Q: How can a small helical binder grip a surface made mostly of short or greasy side chains, with a few charges among them?

A: That is the problem posed by this largely helical site on YjhB, a NUDIX-family ADP-ribose pyrophosphatase from Hyphomicrobiales. Every structure and verdict on binding here is computed, not measured.

Q: The target's sequence is MTKPGTSSERPATDPVDGASVVLLKRTAVLLVRRNKPPFSAIWSFPGGHVEPGETPEAAARRELMEETGLSAGPLVSLGRHETGGTPSKHLEVFTCHYASGEPVAGDDVDRALFVPFEEVGGLPLTPGAIAFIAKAIAAGAAHKEDGACALASS

The starting binder's is QSEEEIEKLLKKLQEKFKDFFKNGGDFDFDDILGFLMNKIDKFSSEISQRLIIAFLKFIAKYYKKNQ

Co-folded model of the target and the binder:
């Protein structure tokens, strides 16, 4: 093997600006409602900026705790999400499954709750976010040779 | 991509879920996911969003039926 295929190979010339977490609980997803520009009253995944010296995974854990009070188990990357704006920003989006605890809205958000899948389409989400819910479900299914995502088998 | 094409895709997704529900989850759930992921990559964000919303609603319905 002449090339490693791990996240440690992430190019320095294309850093991410932020990180977020798609946290699934049965047929619901953890969402927060922002209370500050540019996304005031817009729903998104918990997340925020990657700080100096911080990995995107560490930022995702920190922001999840700061915004919702929840701890994450192992995180799996779903790839990058380019948010609009000038300049455009790049987020590393992770997923994990819910273990325990009740979300409590922290700084920078005024709502934090598990939104049932059937209600997600009625929320003003940040553009492109809904695709990452489907990707998180698919990532759970790919990890289990039993063929069940956490939703179907639990 | 026209509204007619969107309706065809939504109908195909619904039919895959009907087969899944009828077989009690014995059907290959990966077939439904494969269909969805293939279409997300090929269509505009509007079409992809509508397919994903339908997918989420059907998953929720499956869970309630099989509780």
């Amino acid at each position: 093997m002449t090339k490693p295929g791990t996240s440690s190979e992430r190019p320095a010339t294309d850093p991410v600006d932020g990180a977020s977490v798609v946290l699934l609980k049965r047929t619901a997803v953890l969402l927060v409602r922002r209370n500050k520009p540019p996304f005031s009253a817009i729903w998104s995944f918990p997340g925020g900026h990657v700080e100096p010296g911080e990995t995107p995974e560490a930022a995702a854990r920190r922001e999840l705790m700061e915004e919702t009070g929840l701890s994450a188990g192992p995180l799996v990357s779903l790839g990058r999400h380019e948010t609009g704006g000038t300049p455009s920003k790049h987020l590393e989006v992770f997923t994990c499954h819910y273990a325990s605890g009740e979300p409590v809205a922290g700084d920078d958000v005024d709502r934090a709750l598990f939104v049932p899948f059937e209600e997600v389409g009625g929320l003003p989400l940040t553009p492109g976010a809904i695709a990452f819910i489907a990707k998180a479900i698919a990532a759970g299914a790919a990890h289990k040779e039993d063929g069940a995502c956490a939703l179907a088998s639990s | 991509q026209s509204e007619e094409e969107i309706e065809k895709l939504l109908k195909k997704l619904q039919e895959k879920f009907k087969d899944f529900f009828k077989n009690g989850g014995d059907f290959d759930f990966d077939d439904i996911l494969g269909f969805l992921m293939n279409k997300i990559d090929k269509f505009s964000s509007e079409i992809s969003q509508r397919l994903i919303i339908a997918f989420l609603k059907f998953i929720a319905k499956y869970y309630k039926k099989n509780q």

How do they meet?

A: The binder's third helix lays Ile52, Ile53, Phe55, Leu56 and Ile59 across a patch including target Phe117, Ile130 and Ile137. Its second helix adds Leu33 and Met37, while Tyr63 hydrogen-bonds to target Arg26 and Lys64 forms a salt bridge with target Glu118.

Q: What do the third-helix replacements F55R and Y62N do?

A: The modelled interface deteriorates sharply, and no reliable pose emerges. Phe55 rests on target Ile137, whereas Tyr62 has no consistent partner. Putting a charge against that hydrocarbon is the likelier cause.

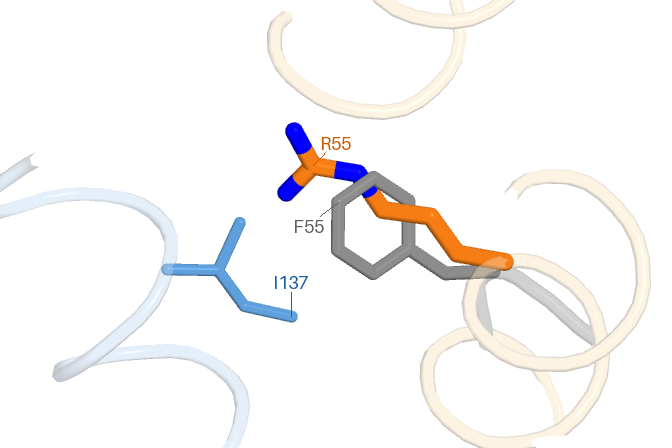
F55R beside target Ile137, with the old side chain gray, the new one orange and target residues blue. Dashes in these pictures mark polar contacts in a single prediction; a bond that most other predictions lack is treated as absent in the text.

Q: And I53M with A60I, in the same helix?

A: This variant is predicted to bind much worse, with no dependable placement. Ile53 fits against target Gly121 and Ile130, and Ala60 grazes target Thr27, Phe117 and Glu118. A longer or bulkier side chain could crowd either spot.

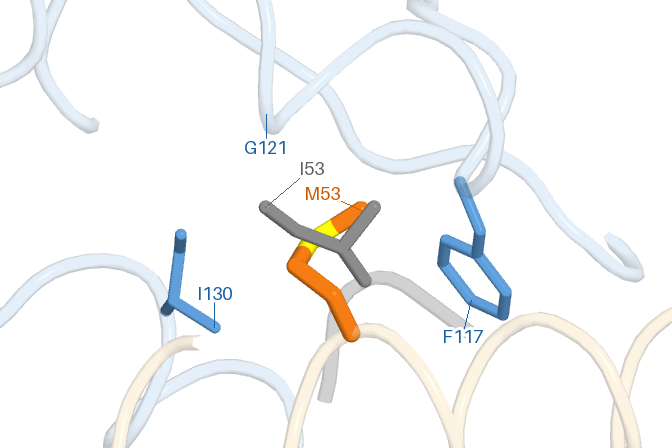
I53M with target Phe117, Gly121 and Ile130.

Q: What about F20A in the first helix, D26P in the loop and D30R in the second helix?

A: The modelled interface improves, making this the running best. Arg30 only brushes target Ala141, and the other two have no steady contact. Binder Leu33 gains target Ile137 while Ile59 loses target Leu151, which leaves the improvement largely unexplained.

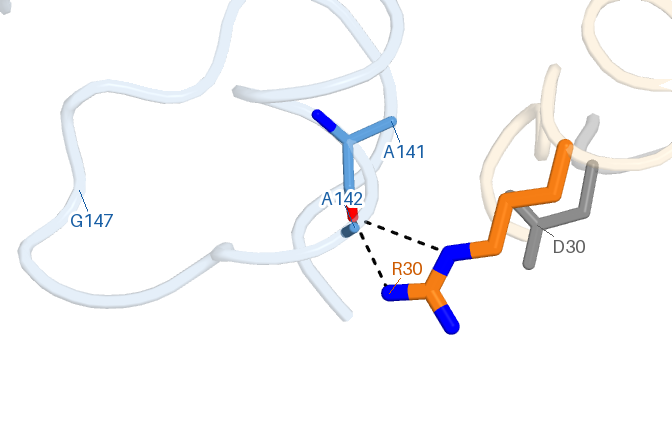
D30R near target Ala141 and Ala142.

Q: Suppose F27M and F29H in the loop join L33E.

A: Predicted binding is worse. His29 reaches target Ala141, but Glu33 keeps only target Ala138, losing leucine's contact with target Ile137. A carboxylate probably suits this nonpolar spot poorly.

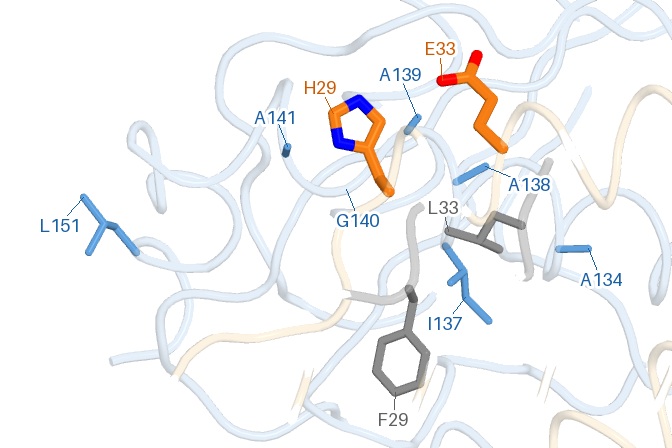
L33E and F29H with target Ile137, Ala138 and Ala141.

Q: How do R30V, L56Q and K64A fare?

A: They are predicted to bind far worse, with no trustworthy pose. Leu56 sits among target Phe117, Val120, Ile130 and Ile133, where a polar amide would lack partners. Ala64 also cannot form the salt bridge, so both losses may matter.

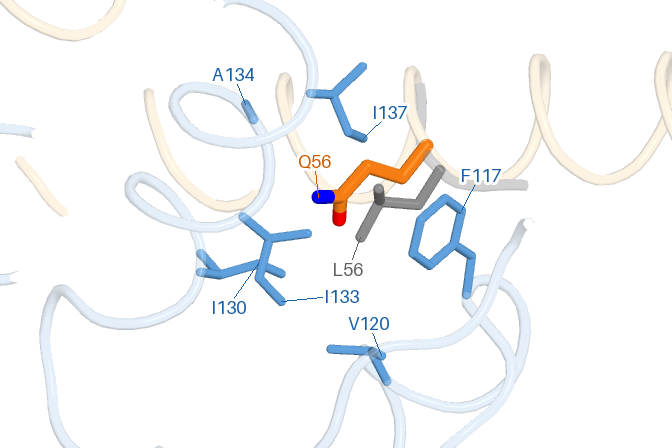
L56Q, laid onto the earlier pose, among target Phe117, Val120, Ile130 and Ile133.

Q: And two leucines, R30L and I52L?

A: The modelled interface deteriorates. Leu30 meets target Ala138, but Leu52 loses target Ala134. Binder Leu33 shifts from target Ile137 to Ala134, and Met37 and Gln49 lose contacts too, suggesting looser packing overall.

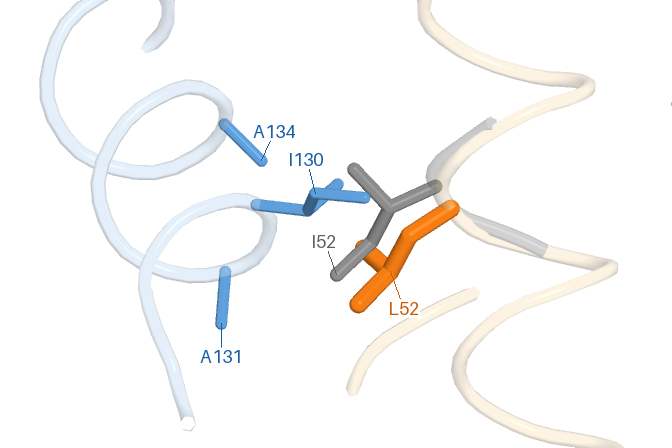
I52L with target Ile130, Ala131 and Ala134.

Q: What follows from F29M in the loop, with E46D and K65L in the third helix?

A: This variant is predicted to bind better and becomes the running best. None of the three holds a steady target contact before or after. Target Ala134 passes from binder Ile52 to Phe55, but the contacts offer no clear cause.

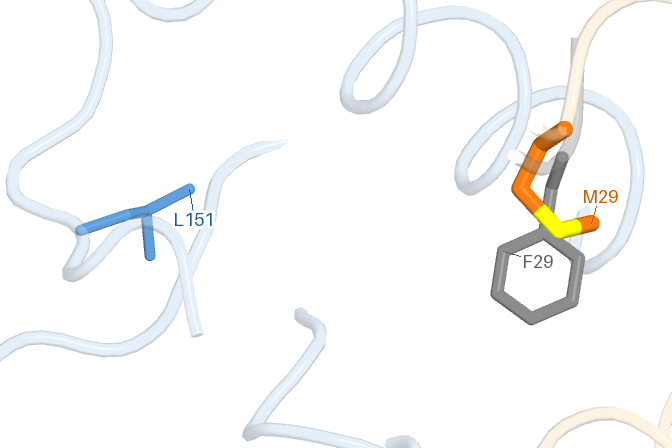
F29M near target Leu151.

Q: What of F17V in the first helix and L33V in the second?

A: The modelled interface improves greatly, and both carry forward. Val17 makes no consistent contact, while Val33 adds target Ala134 to Ala138. Binder Arg30, Met37 and Tyr63 gain contacts, though Phe55 loses target Ile137. The shorter valine may let the helices sit closer, but its effect is not isolated.

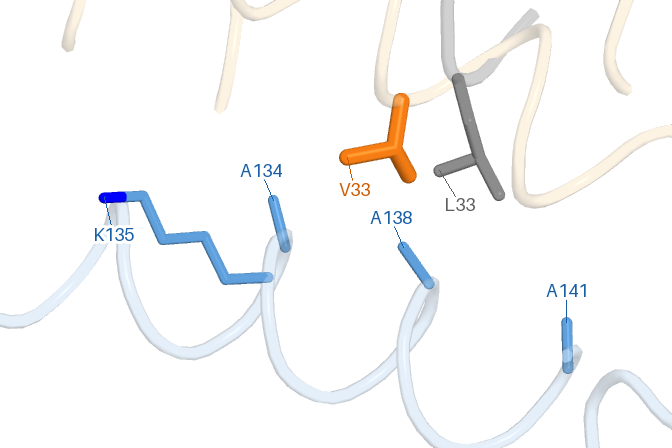
L33V with target Ala134 and Ala138.

Q: Do F27Y and K57R make a difference?

A: Predicted binding is about the same, so the running best stays. Tyr27 picks up target Ala152, and Arg57 lies against target Glu118 as lysine does. Both replacements largely preserve the original chemistry.

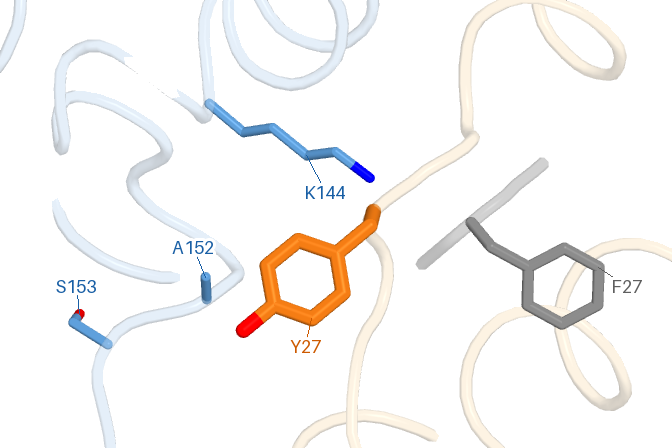
F27Y near target Lys144, Ala152 and Ser153.

Q: What about two tyrosines, R30Y and L56Y?

A: The modelled interface deteriorates severely, leaving the pose uncertain. Arg30's packing on target Ala138 and Ala142 is at stake, and the nonpolar pocket around binder Leu56 may not accommodate a ring bearing a hydroxyl.

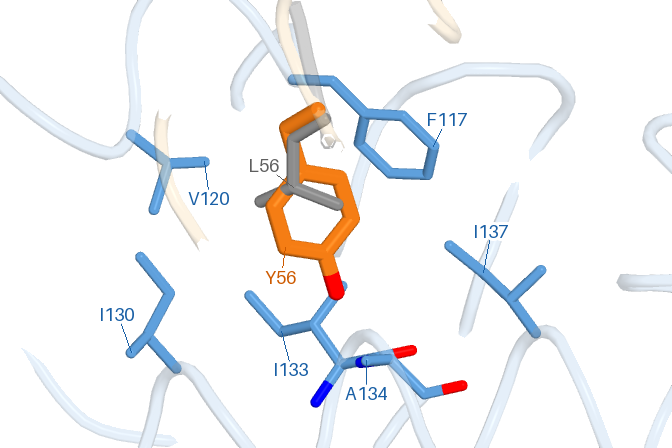
L56Y, laid onto the earlier pose, among target Phe117, Val120, Ile130 and Ile133.

Q: And two phenylalanines, P26F and L56F?

A: The pair is predicted to bind worse. Binder position 26 trades a glancing touch on target Leu151 for one on Ala141. Phe56 keeps leucine's partners and adds target Ala134 and Ile137, but binder Met37 and Phe55 lose contacts. The ring may be displacing its neighbours.

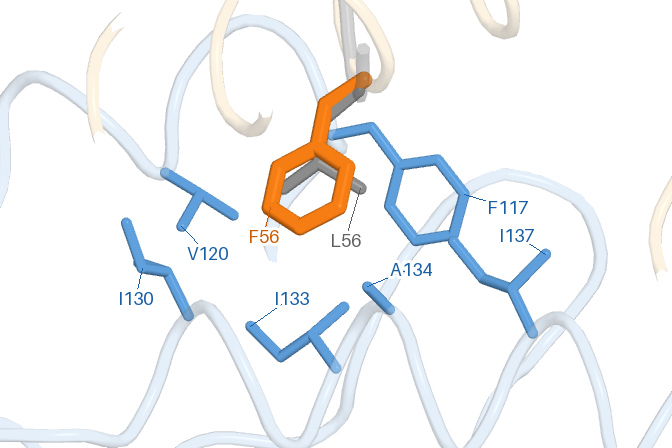
L56F with target Phe117, Ile130, Ala134 and Ile137.

Q: What if L56F comes with I59N and, at the binder's tip, Q67S?

A: Predicted binding is far worse, and no convincing pose appears. Gln67 has no steady partner, but Ile59 covers target Phe117 and Leu151. A polar asparagine there plausibly compounds any crowding from Phe56.

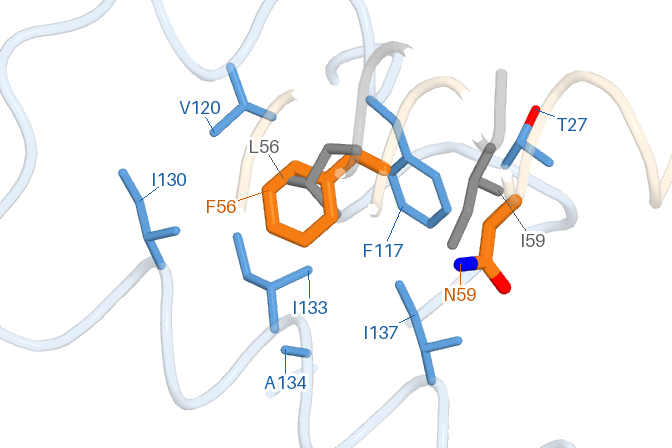
L56F and I59N with target Thr27, Phe117 and Ile130.

Q: How about I52W, I59M and Y63V along the third helix?

A: The modelled interface deteriorates. Trp52 adds target Ala134, and Met59 retains isoleucine's partners. Val63 keeps only target Thr27, giving up tyrosine's hydrogen bond to target Arg26 and its packing on Arg26 and Leu151. That lost reach may outweigh the gains.

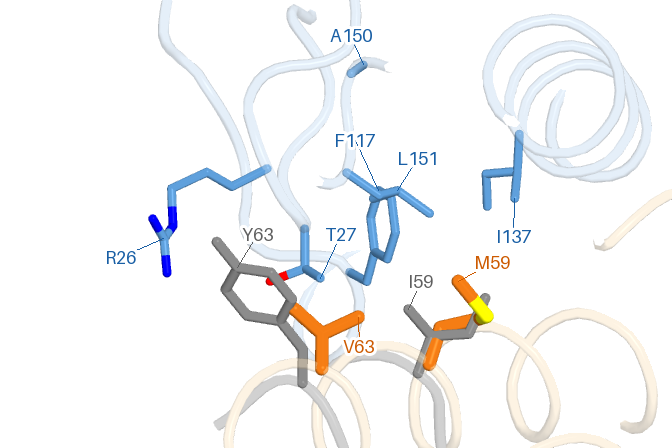
Y63V and I59M with target Arg26, Thr27, Phe117 and Leu151.

Q: What happens with M29F and I52L?

A: Better binding is predicted, and this becomes the running best. Met29 by now touches target Ile137, and the broader Phe29 covers target Leu151 as well. Leu52 keeps target Ile130 and Ala131, while binder Phe55 regains Ile137 and Arg30 loses Ala142. I52L also appears in an earlier, poorer variant, so context seems to matter.

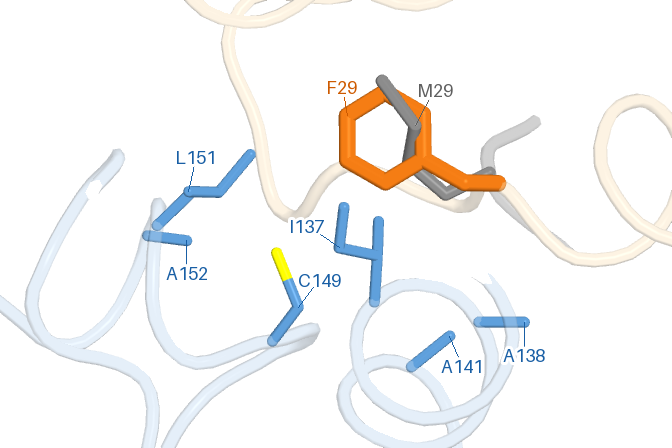
M29F with target Ile137 and Leu151.

Q: And F27E, I53P and Y63A?

A: The modelled interface deteriorates drastically, with no credible pose. Proline could distort the helix where Ile53 meets target Gly121 and Ile130, and alanine lacks Tyr63's reach. Glu27 puts a charge where phenylalanine skims target Ala141, Ala148 and Cys149.

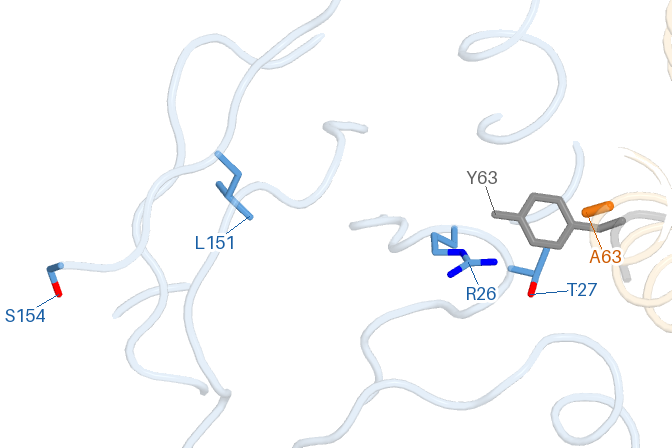
Y63A with target Arg26, Thr27 and Leu151.

Q: What if Y63A accompanies G25K in the loop and M37L?

A: This is predicted to bind much worse. Ala63 scarcely reaches target Thr27, Leu37 exchanges target Ala131 for Ala134, and Lys25 finds no steady partner. The binder shifts, and its Phe29 and Phe55 leave target Ile137, perhaps because the tyrosine no longer steadies one end.

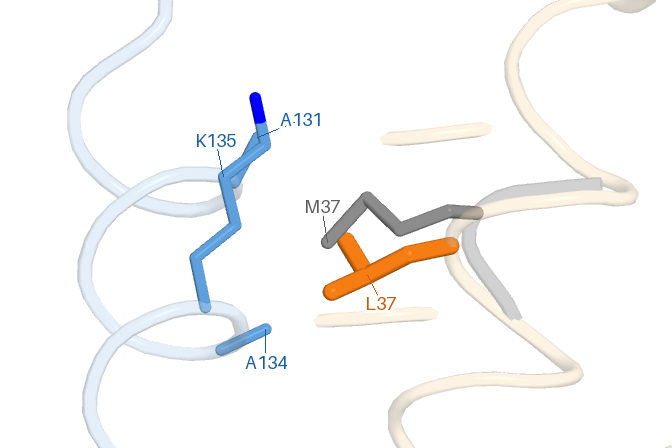
M37L with target Ala131, Ala134 and Lys135.

Q: How do F27I and F55L fare?

A: The modelled interface deteriorates markedly. Neither new side chain holds a contact, so Phe55's packing on target Ala134 and Ile137 is gone. The pose moves, and binder Leu56 loses target Val120 and Ile130. Being hydrophobic is apparently not enough, and ring shape may matter.

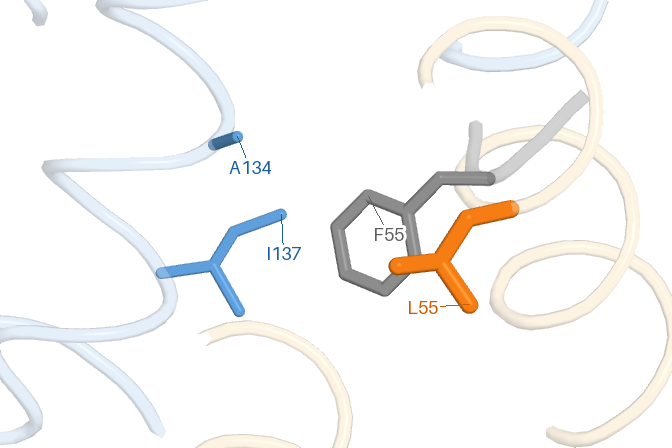
F55L with target Ala134 and Ile137.

Q: And D28Q, L52I and F55D?

A: Far worse binding is predicted. Ile52 adds target Ala134, but Gln28 loses target Ala141 and Asp55 loses both of phenylalanine's partners. The binder slides, rearranging the contacts of Val33 and Met37. A short, charged side chain is probably a poor cover for target Ile137.

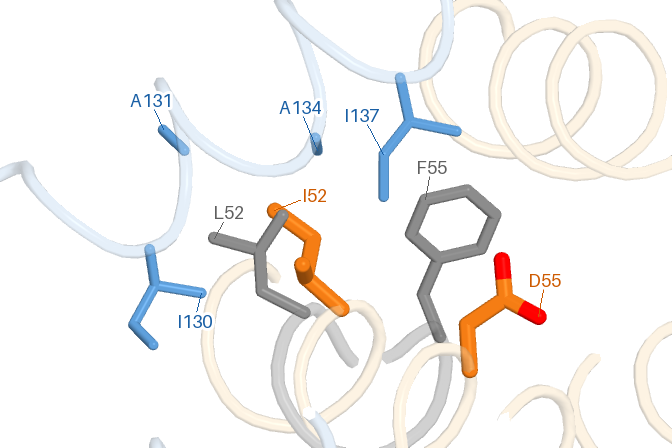
L52I and F55D with target Ile130, Ala131, Ala134 and Ile137.

Q: Which design comes out best overall?

A: The variant from M29F and I52L, which has a confidently modelled interface and is predicted to bind far better than the start. It carries F17V, F20A, D26P, D30R, L33V, E46D, I52L and K65L, with Phe29 restored.

Its sequence is QSEEEIEKLLKKLQEKVKDAFKNGGPFDFRDIVGFLMNKIDKFSSDISQRLLIAFLKFIAKYYKLNQ

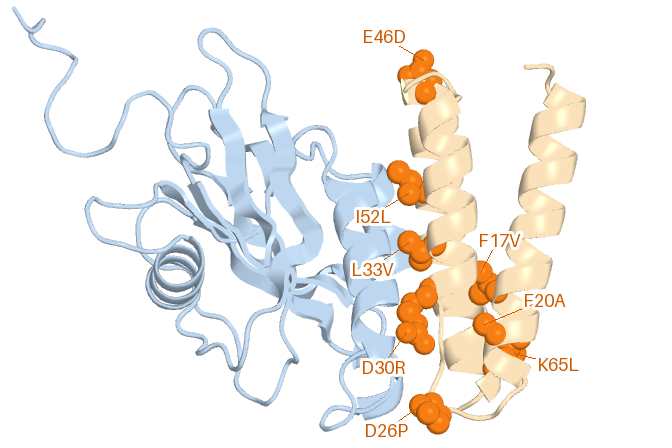
The final complex, with the target pale blue, the binder pale orange and side chains that differ from the start as orange spheres.

Q: What does this target want from a binder?

A: The predictions favor a closely fitted nonpolar core. Binder Leu56 fills the pocket of target Phe117, Val120, Ile130 and Ile133, flanked by aliphatic Leu52, Ile53 and Ile59. Binder Phe29 and Phe55 cover target Ile137 with their rings, while compact Val33 and flexible Met37 lie along the target's alanine-rich helix. At the rim, the predictions favor a large aromatic, Tyr63, against target Arg26, Thr27 and Leu151, and positive side chains at binder positions 57 and 64 near target Glu118.

They disfavor charged or polar groups at binder positions 33, 55, 56 and 59, rings at 56, proline within the third helix, and smaller side chains at 55 or 63. Since the replacements come in groups, each single-position preference remains an inference.